Q: The target is a thioredoxin domain-containing protein, or one domain of it: MIPIDSRMKLCRTRHWLMLLMLALGASLLTGCHRDDGVEWKLTNVSGHMPDLDFHLVDDQGKNVSGQDYRGKVVLLYFGYTHCPDVCPLTLAQLHVVMQRLGPLADGARILFVSVDPARDTPEVMHAYVNAFDPRAIGLSGSPREIEALSKRYRSAFTREPDRADGQYEVSHSSAIYVFDANGKARLLATPNNSQDDMVHDLHLLLSLGSKS

The starting minibinder is: SEQAEIFRVLRRVFRRVLRRLRRLLRKKDGGGNEKILKALRSLLRTMRRAFRRMKRRFRKENPEEFREFFRQ

The two are predicted to dock like this:
């Protein structure tokens, strides 16, 4: 019923095409795989988040940009001075991390960006962050500038309704965004990460920046 | 533990903020200090809440180390 010559020709040609496609597929998969040799403890976001970029006011009242922090490993954190307990806990944890890094910590900066600029003036921000660590810098700005920065890094914040006493809270991301000395986004720290994880990865970033 | 290290830092920061607040109150400067005084008082309130939260968590999660840390 089926011609043997036609079937054998098609079968032989298809075998070579299938073998060629398998060889190409295997070569592409093997050839595209690169081992960077680094096993990060924090979430690796390299190539998945934009460079450090903003225009804000620092806690000395100076206009600053993301470019002003090139040469430093940057830990970017969104918070505010009226945060009930998570912000002081986070800043205390970051101080312990800086202490454990020893002299390498001089190459790092903590940028504490206010999500509540109405209450967080430069002087207020300075008084707040300076109590925790000398490498911590308060950043504030217009609501539009702060919103743009948080959207850039897929962070969100929302002012909660006023309480009866006129106080309010702002919900915000608890993540810490880590940028290398070239301003490239590299790592993301979350509450699930330990101090050991942070020290390990920051030590590597600070050592690499020192040598390049 | 990580909790004990955070507690030591929070205590140090609390004392530093208290000293700074006392210095500013002695100076009795005008309106410029009032915003900073308000901010430092607010920081002390949030740190007391942070202390209470961490103390409860520490006791629950590491009761033996908690007893050692807070010897009574």
């Amino acid at each position: 019923m089926i011609p043997i010559d036609s079937r054998m020709k098609l079968c032989r040609t298809r075998h070579w095409l299938m073998l060629l496609m398998l060889a190409l597929g295997a070569s592409l998969l093997t050839g595209c795989h690169r081992d960077d040799g680094v096993e990060w403890k924090l979430t690796n976001v390299s190539g998945h988040m934009p460079d450090l970029d903003f225009h804000l006011v620092d806690d000395q009242g100076k206009n600053v940009s993301g470019q002003d922090y090139r040469g430093k490993v940057v830990l970017l954190y969104f918070g505010y001075t009226h945060c009930p307990d998570v912000c002081p806990l986070t800043l205390a944890q970051l101080h312990v991390v800086m202490q454990r890094l020893g002299p390498l910590a001089d190459g790092a900066r903590i940028l504490f960006v206010s999500v509540d600029p109405a209450r967080d003036t430069p002087e207020v921000m300075h008084a707040y962050v300076n109590a925790f660590d000398p490498r911590a810098i308060g950043l504030s700005g217009s609501p539009r500038e702060i919103e743009a920065l948080s959207k850039r890094y897929r962070s969100a914040f929302t002012r909660e309704p006023d309480r009866a006493d006129g106080q309010y809270e702002v919900s915000h991301s608890s993540a810490i965004y880590v940028f290398d000395a070239n301003g490239k986004a590299r790592l993301l720290a979350t509450p699930n990460n330990s101090q050991d994880d942070m020290v390990h990865d920051l030590h590597l970033l600070l050592s690499l920046g020192s040598k390049s | 533990s990580e909790q004990a290290e955070i507690f030591r830092v929070l205590r140090r920061v609390f004392r530093r903020v208290l000293r700074r607040l006392r210095r500013l109150l002695r100076k009795k400067d005008g309106g410029g200090n009032e915003k900073i005084l308000k901010a430092l008082r607010s920081l002390l309130r949030t740190m007391r809440r942070a202390f209470r939260r961490m103390k409860r968590r520490f006791r629950k999660e590491n009761p033996e180390e908690f007893r050692e840390f807070f010897r009574q």

Where does it sit?

A: Its two helices cover a hydrophobic patch around target L89, A92, Y128 and F132, edged by polar residues such as D85. Residues numbered up to 72 here are the binder's, and higher ones are the target's. All structures and binding effects are predicted, not measured.

Q: Each round builds on the template, the best design so far. Should I expect V13A to leave binding intact, or alter it?

A: Alter it for the better, by prediction, so it enters the template. On helix 1, alanine keeps valine's contacts with target A131 and F132, while binder M47 gains F132 and R12 gains H95. A smaller side chain may let the helices settle closer.

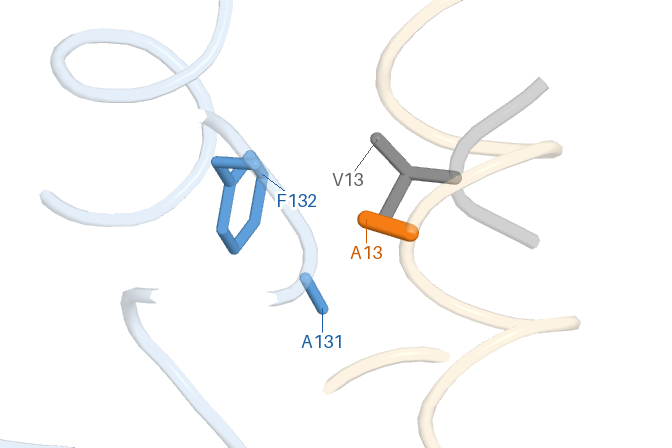
V13A beside target A131 and F132, with the old side chain gray, the new one orange and target residues blue. Here and below, any dashes link polar atoms that lie close in one sampled model; the text goes by what most predictions agree on, which may be fewer bonds.

Q: Is binding lost with A39Q and L40Y?

A: No, predicted binding improves, and both are kept. These helix 2 positions only grazed the target before. Now Q39 hydrogen-bonds to T121 and rests against V124, while Y40 hydrogen-bonds to E123 and meets A127. Longer polar side chains seem to suit this edge, though neither change is isolated.

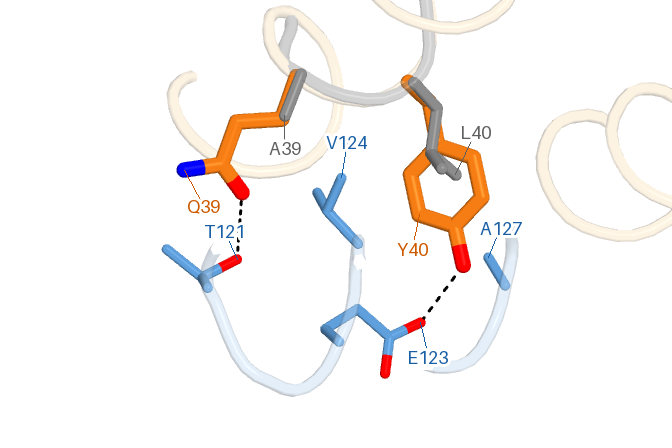
A39Q and L40Y with target T121, E123, V124 and A127.

Q: Do V17W and L43Y leave binding better or worse?

A: Worse, in the prediction. W17 on helix 1 reaches target Y128, while position 43 on helix 2 leaves Y128 for T81 and H82, and Q39 loses its contacts. Two added rings may crowd the interface.

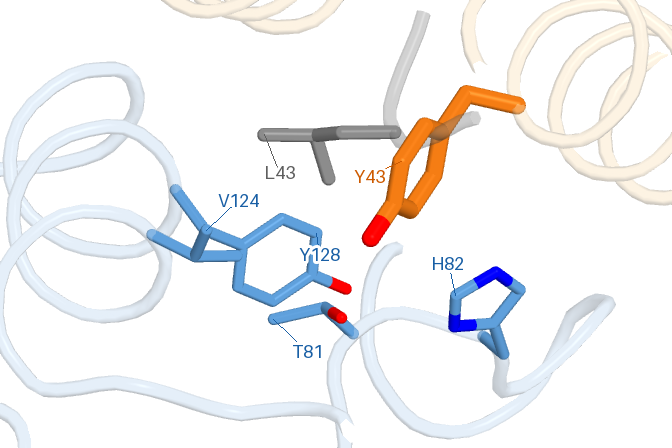
L43Y with target T81, H82, V124 and Y128.

Q: Would one anticipate a drop in predicted binding with E2V?

A: No, comparable binding is predicted, so the template stays. Near the start of helix 1, glutamate lies against target Q195 and valine only brushes it, suggesting that this contact matters little.

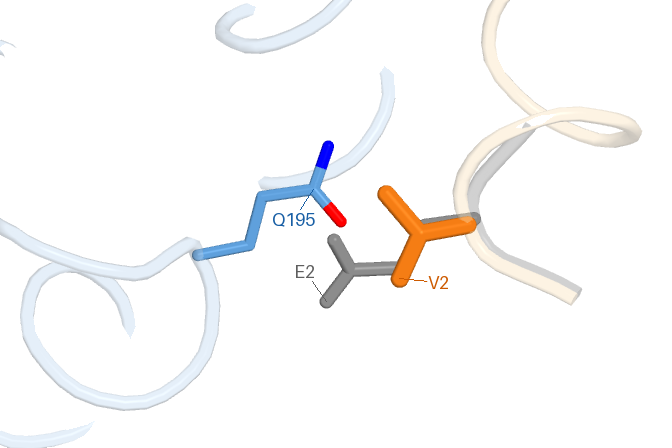
E2V beside target Q195.

Q: Is the A13Y and S42R variant predicted to bind more tightly?

A: No, predicted binding is far weaker. A13 sat against target A131 and F132, and S42 on helix 2 hydrogen-bonded to H82. The variant cannot be placed reliably, so its contacts are unknown. Tyrosine may be too large where alanine helped, but arginine could also be responsible.

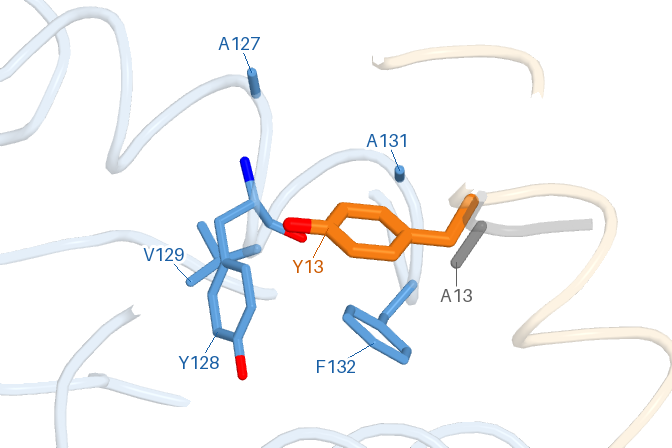
A13Y among target A127, Y128, A131 and F132.

Q: Should I expect E5N, L10K and R12W to leave binding intact?

A: No, expect it to be far worse, with no dependable bound arrangement. In the template's helix 1, E5 touches target V96, R12 hydrogen-bonds to H95, and L10 nestles among P88, A92 and F132. Burying a charged lysine there is one plausible cause.

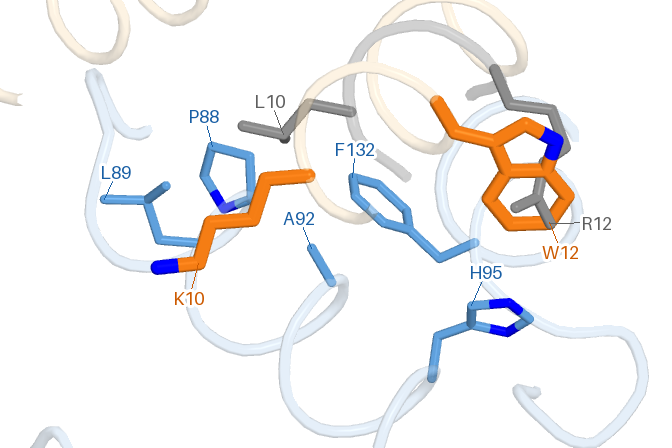
L10K and R12W with target P88, A92, H95 and F132.

Q: Is binding lost with V17I?

A: No, it is predicted to be preserved. Valine skims target A127 and A131, and isoleucine's extra carbon meets A131 more fully, without evident benefit. Valine stays.

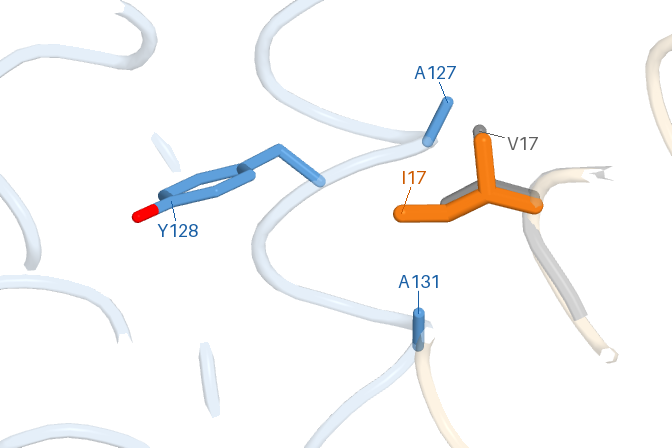
V17I with target A127, Y128 and A131.

Q: Tell me whether I36M makes binding better or worse.

A: Neither; modelled binding looks about equal, so I36 stays. Methionine on helix 2 firms up a faint contact with target E123, but Q39 loses its hydrogen bond to T121, perhaps offsetting that.

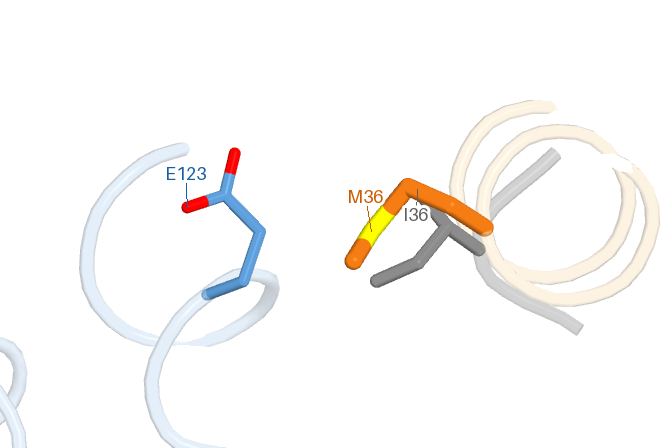
I36M beside target E123.

Q: Would one expect R53K to bind less well?

A: No, similar binding is expected, and arginine remains. Both side chains form a salt bridge from helix 2 to target D85, so either positive group appears to serve.

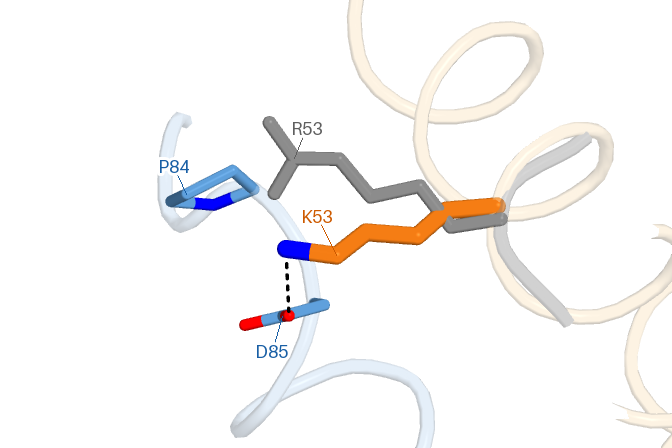
R53K with target P84 and D85.

Q: Is I6D predicted to bind more tightly than the template?

A: No, computed binding is much weaker. Isoleucine on helix 1 lies against target A92 and Q93, whereas aspartate finds no lasting partner. The binder shifts, and E2, E5 and V9 lose contacts. A short, charged side chain probably cannot replace this hydrophobic anchor.

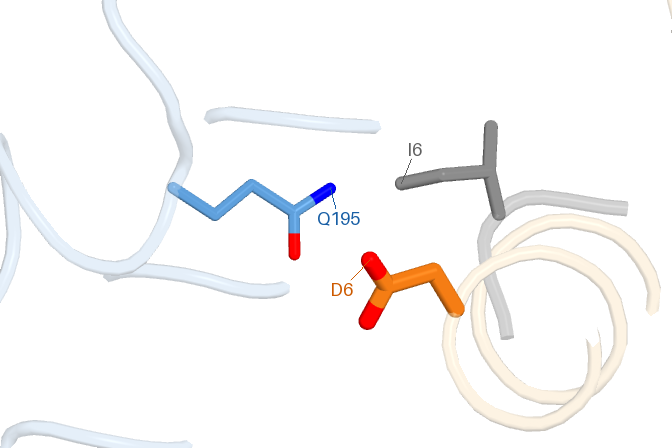
I6D with target Q195, the old binder laid onto the new pose.

Q: Should I expect L25I, S42D and A50N to alter binding?

A: Yes, for the better by prediction, and all three join the template. Position 42 trades its hydrogen bond to target H82 for one to Q167. Position 50, on helix 2, moves from P88 to P84, and binder F14 gains P88 and F132. Position 25 has no stable target contact either way. Small polar residues may suit these target loops, but no single change can take the credit.

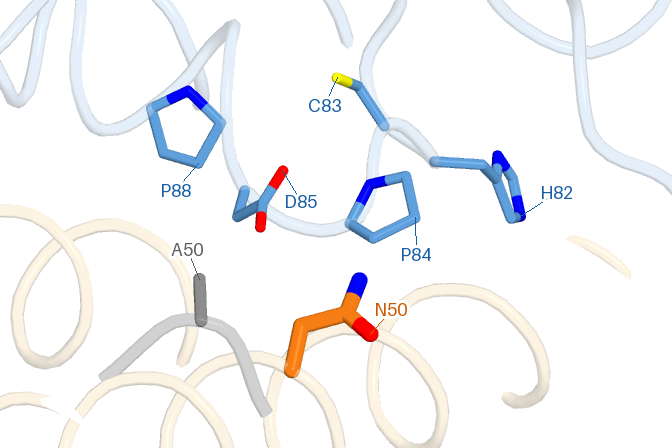
A50N with target H82, C83, P84, D85 and P88.

Q: Is binding lost with A13F and I36K?

A: Yes, predicted binding declines. F13 spreads beyond target F132 to Y128 and A131, but L10 loses F132 and R12 loses its hydrogen bond to H95. Position 36 remains marginal. The ring may displace useful neighbours, so a side chain that touches more need not help.

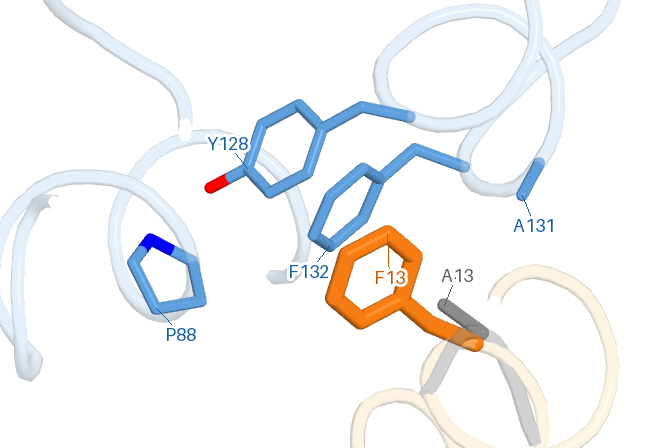
A13F among target P88, Y128, A131 and F132.

Q: On the present template, is E2V better or worse?

A: Neither; predicted binding is about equal, and E2 stays. Valine removes a negative charge near target D196 and E5 gains a salt bridge to R100, while contact with Q195 fades.

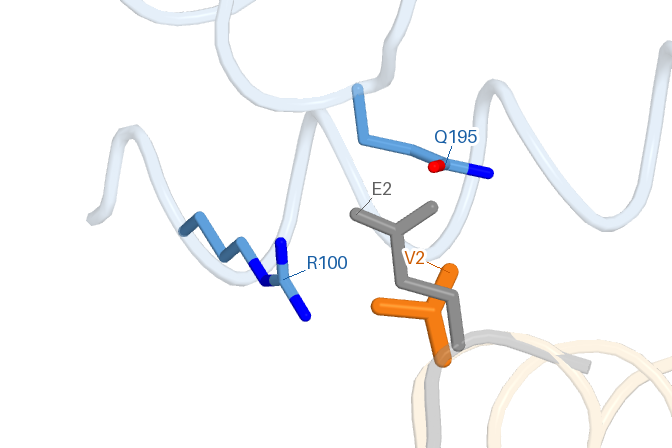
E2V with target R100 and Q195.

Q: Would one anticipate a fall in modelled binding from E2I with V17I?

A: Yes, weaker binding is predicted. Position 2 loosens from target Q195, position 17 moves from Y128 to A131, and F14 loses P88 and F132. That lost packing may matter, but V17I alone was neutral on an earlier template, so the cause is uncertain.

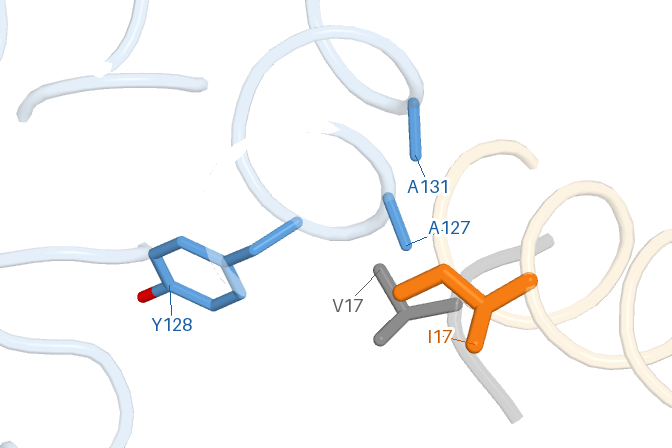
V17I beside target A127, Y128 and A131.

Q: Is the L10W and L43N variant expected to bind more tightly?

A: No, modelled binding is weaker. W10 keeps target P88 but loses F132, which F14 also loses. N43 swaps leucine's packing against T81 and H82 for a hydrogen bond to T81. New hydrogen bonds apparently fail to repay the lost contacts.

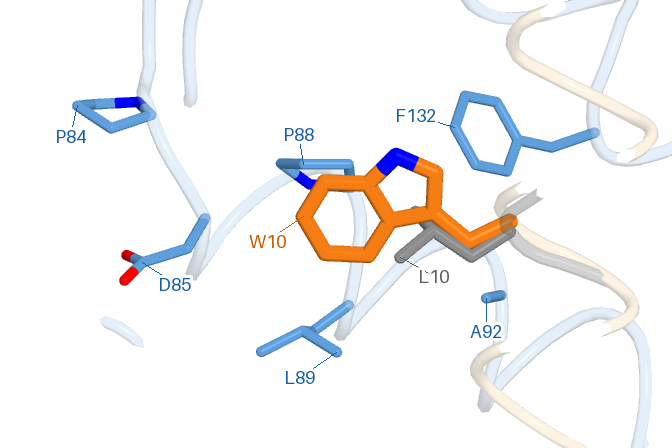
L10W among target P88, L89, A92 and F132.

Q: Should I expect E2L to leave binding intact?

A: Yes, intact by prediction, and the template is unchanged. Leucine keeps target Q195 and removes the charge near D196, so that repulsion seems to cost little.

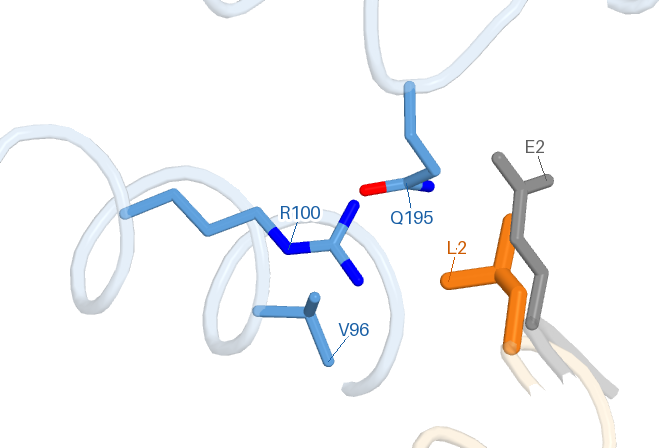
E2L with target V96, R100 and Q195.

Q: Is binding lost with L10S and R16H?

A: Yes, it is predicted to decline. Serine gives up target P88 and F132 and scarcely reaches A92. Further along helix 1, histidine loses arginine's hydrogen bond to the A131 backbone. Either shorter side chain could explain the decline.

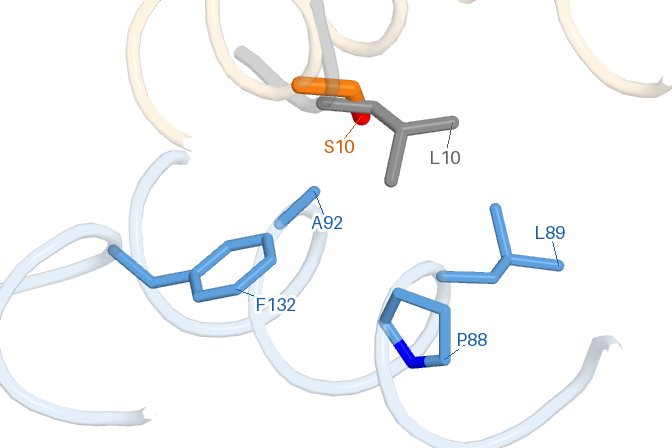
L10S with target P88, L89, A92 and F132.

Q: Tell me whether E2R and N50I leave binding better or worse.

A: Far worse by prediction, with no trustworthy placement. E2 touched target Q195, and N50 touched P84. Position 2 tolerates valine and leucine, so suspicion falls on branched isoleucine against the loop, though arginine is never tried alone.

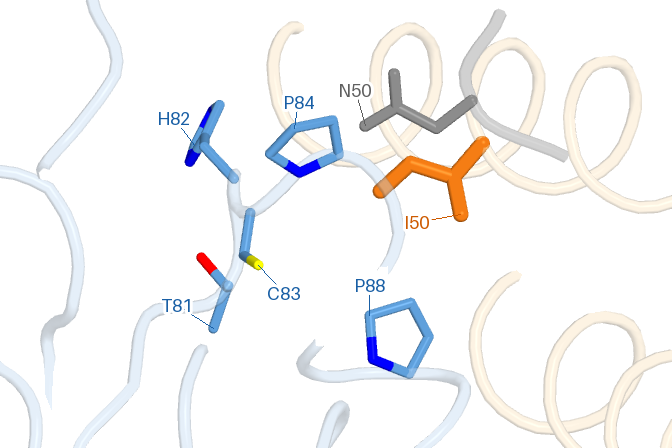
N50I with target T81, H82, C83, P84 and P88.

Q: Which design is best overall?

A: The one carrying V13A, L25I, A39Q, L40Y, S42D and A50N: SEQAEIFRVLRRAFRRVLRRLRRLIRKKDGGGNEKILKQYRDLLRTMRRNFRRMKRRFRKENPEEFREFFRQ

It is predicted to bind far better than the start, with a confidently modelled interface.

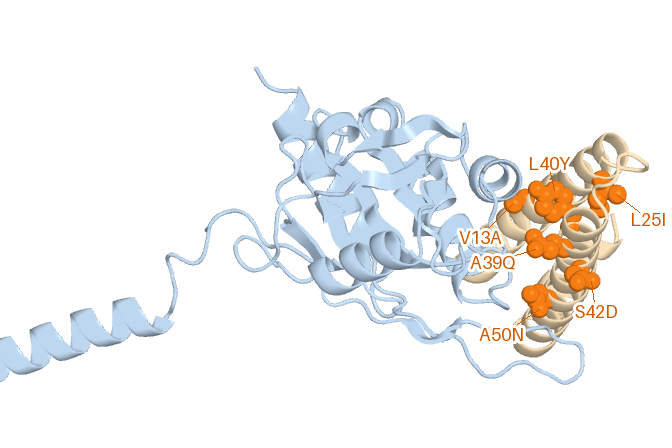
The final complex, target pale blue and binder pale orange, with side chains that differ from the start as orange spheres.

Q: What does this target want from a binder?

A: The predictions favor a hydrophobic centre: I6 and V9 along target A92, Q93 and H95, L10 and F14 on P88 and F132, V17 and M47 on Y128, and a small alanine at 13. Around it they favor polar partners: R16 for the A131 backbone, Y40 for T121 and E123, D42 for Q167, N50 beside P84, and positive charge near D85, although several rest on grouped changes. Positions 2, 36 and 53 allow some latitude. The predictions argue against aspartate at 6 and, less certainly, against rings at 13, replacing leucine at 10 or 43, and isoleucine at 50.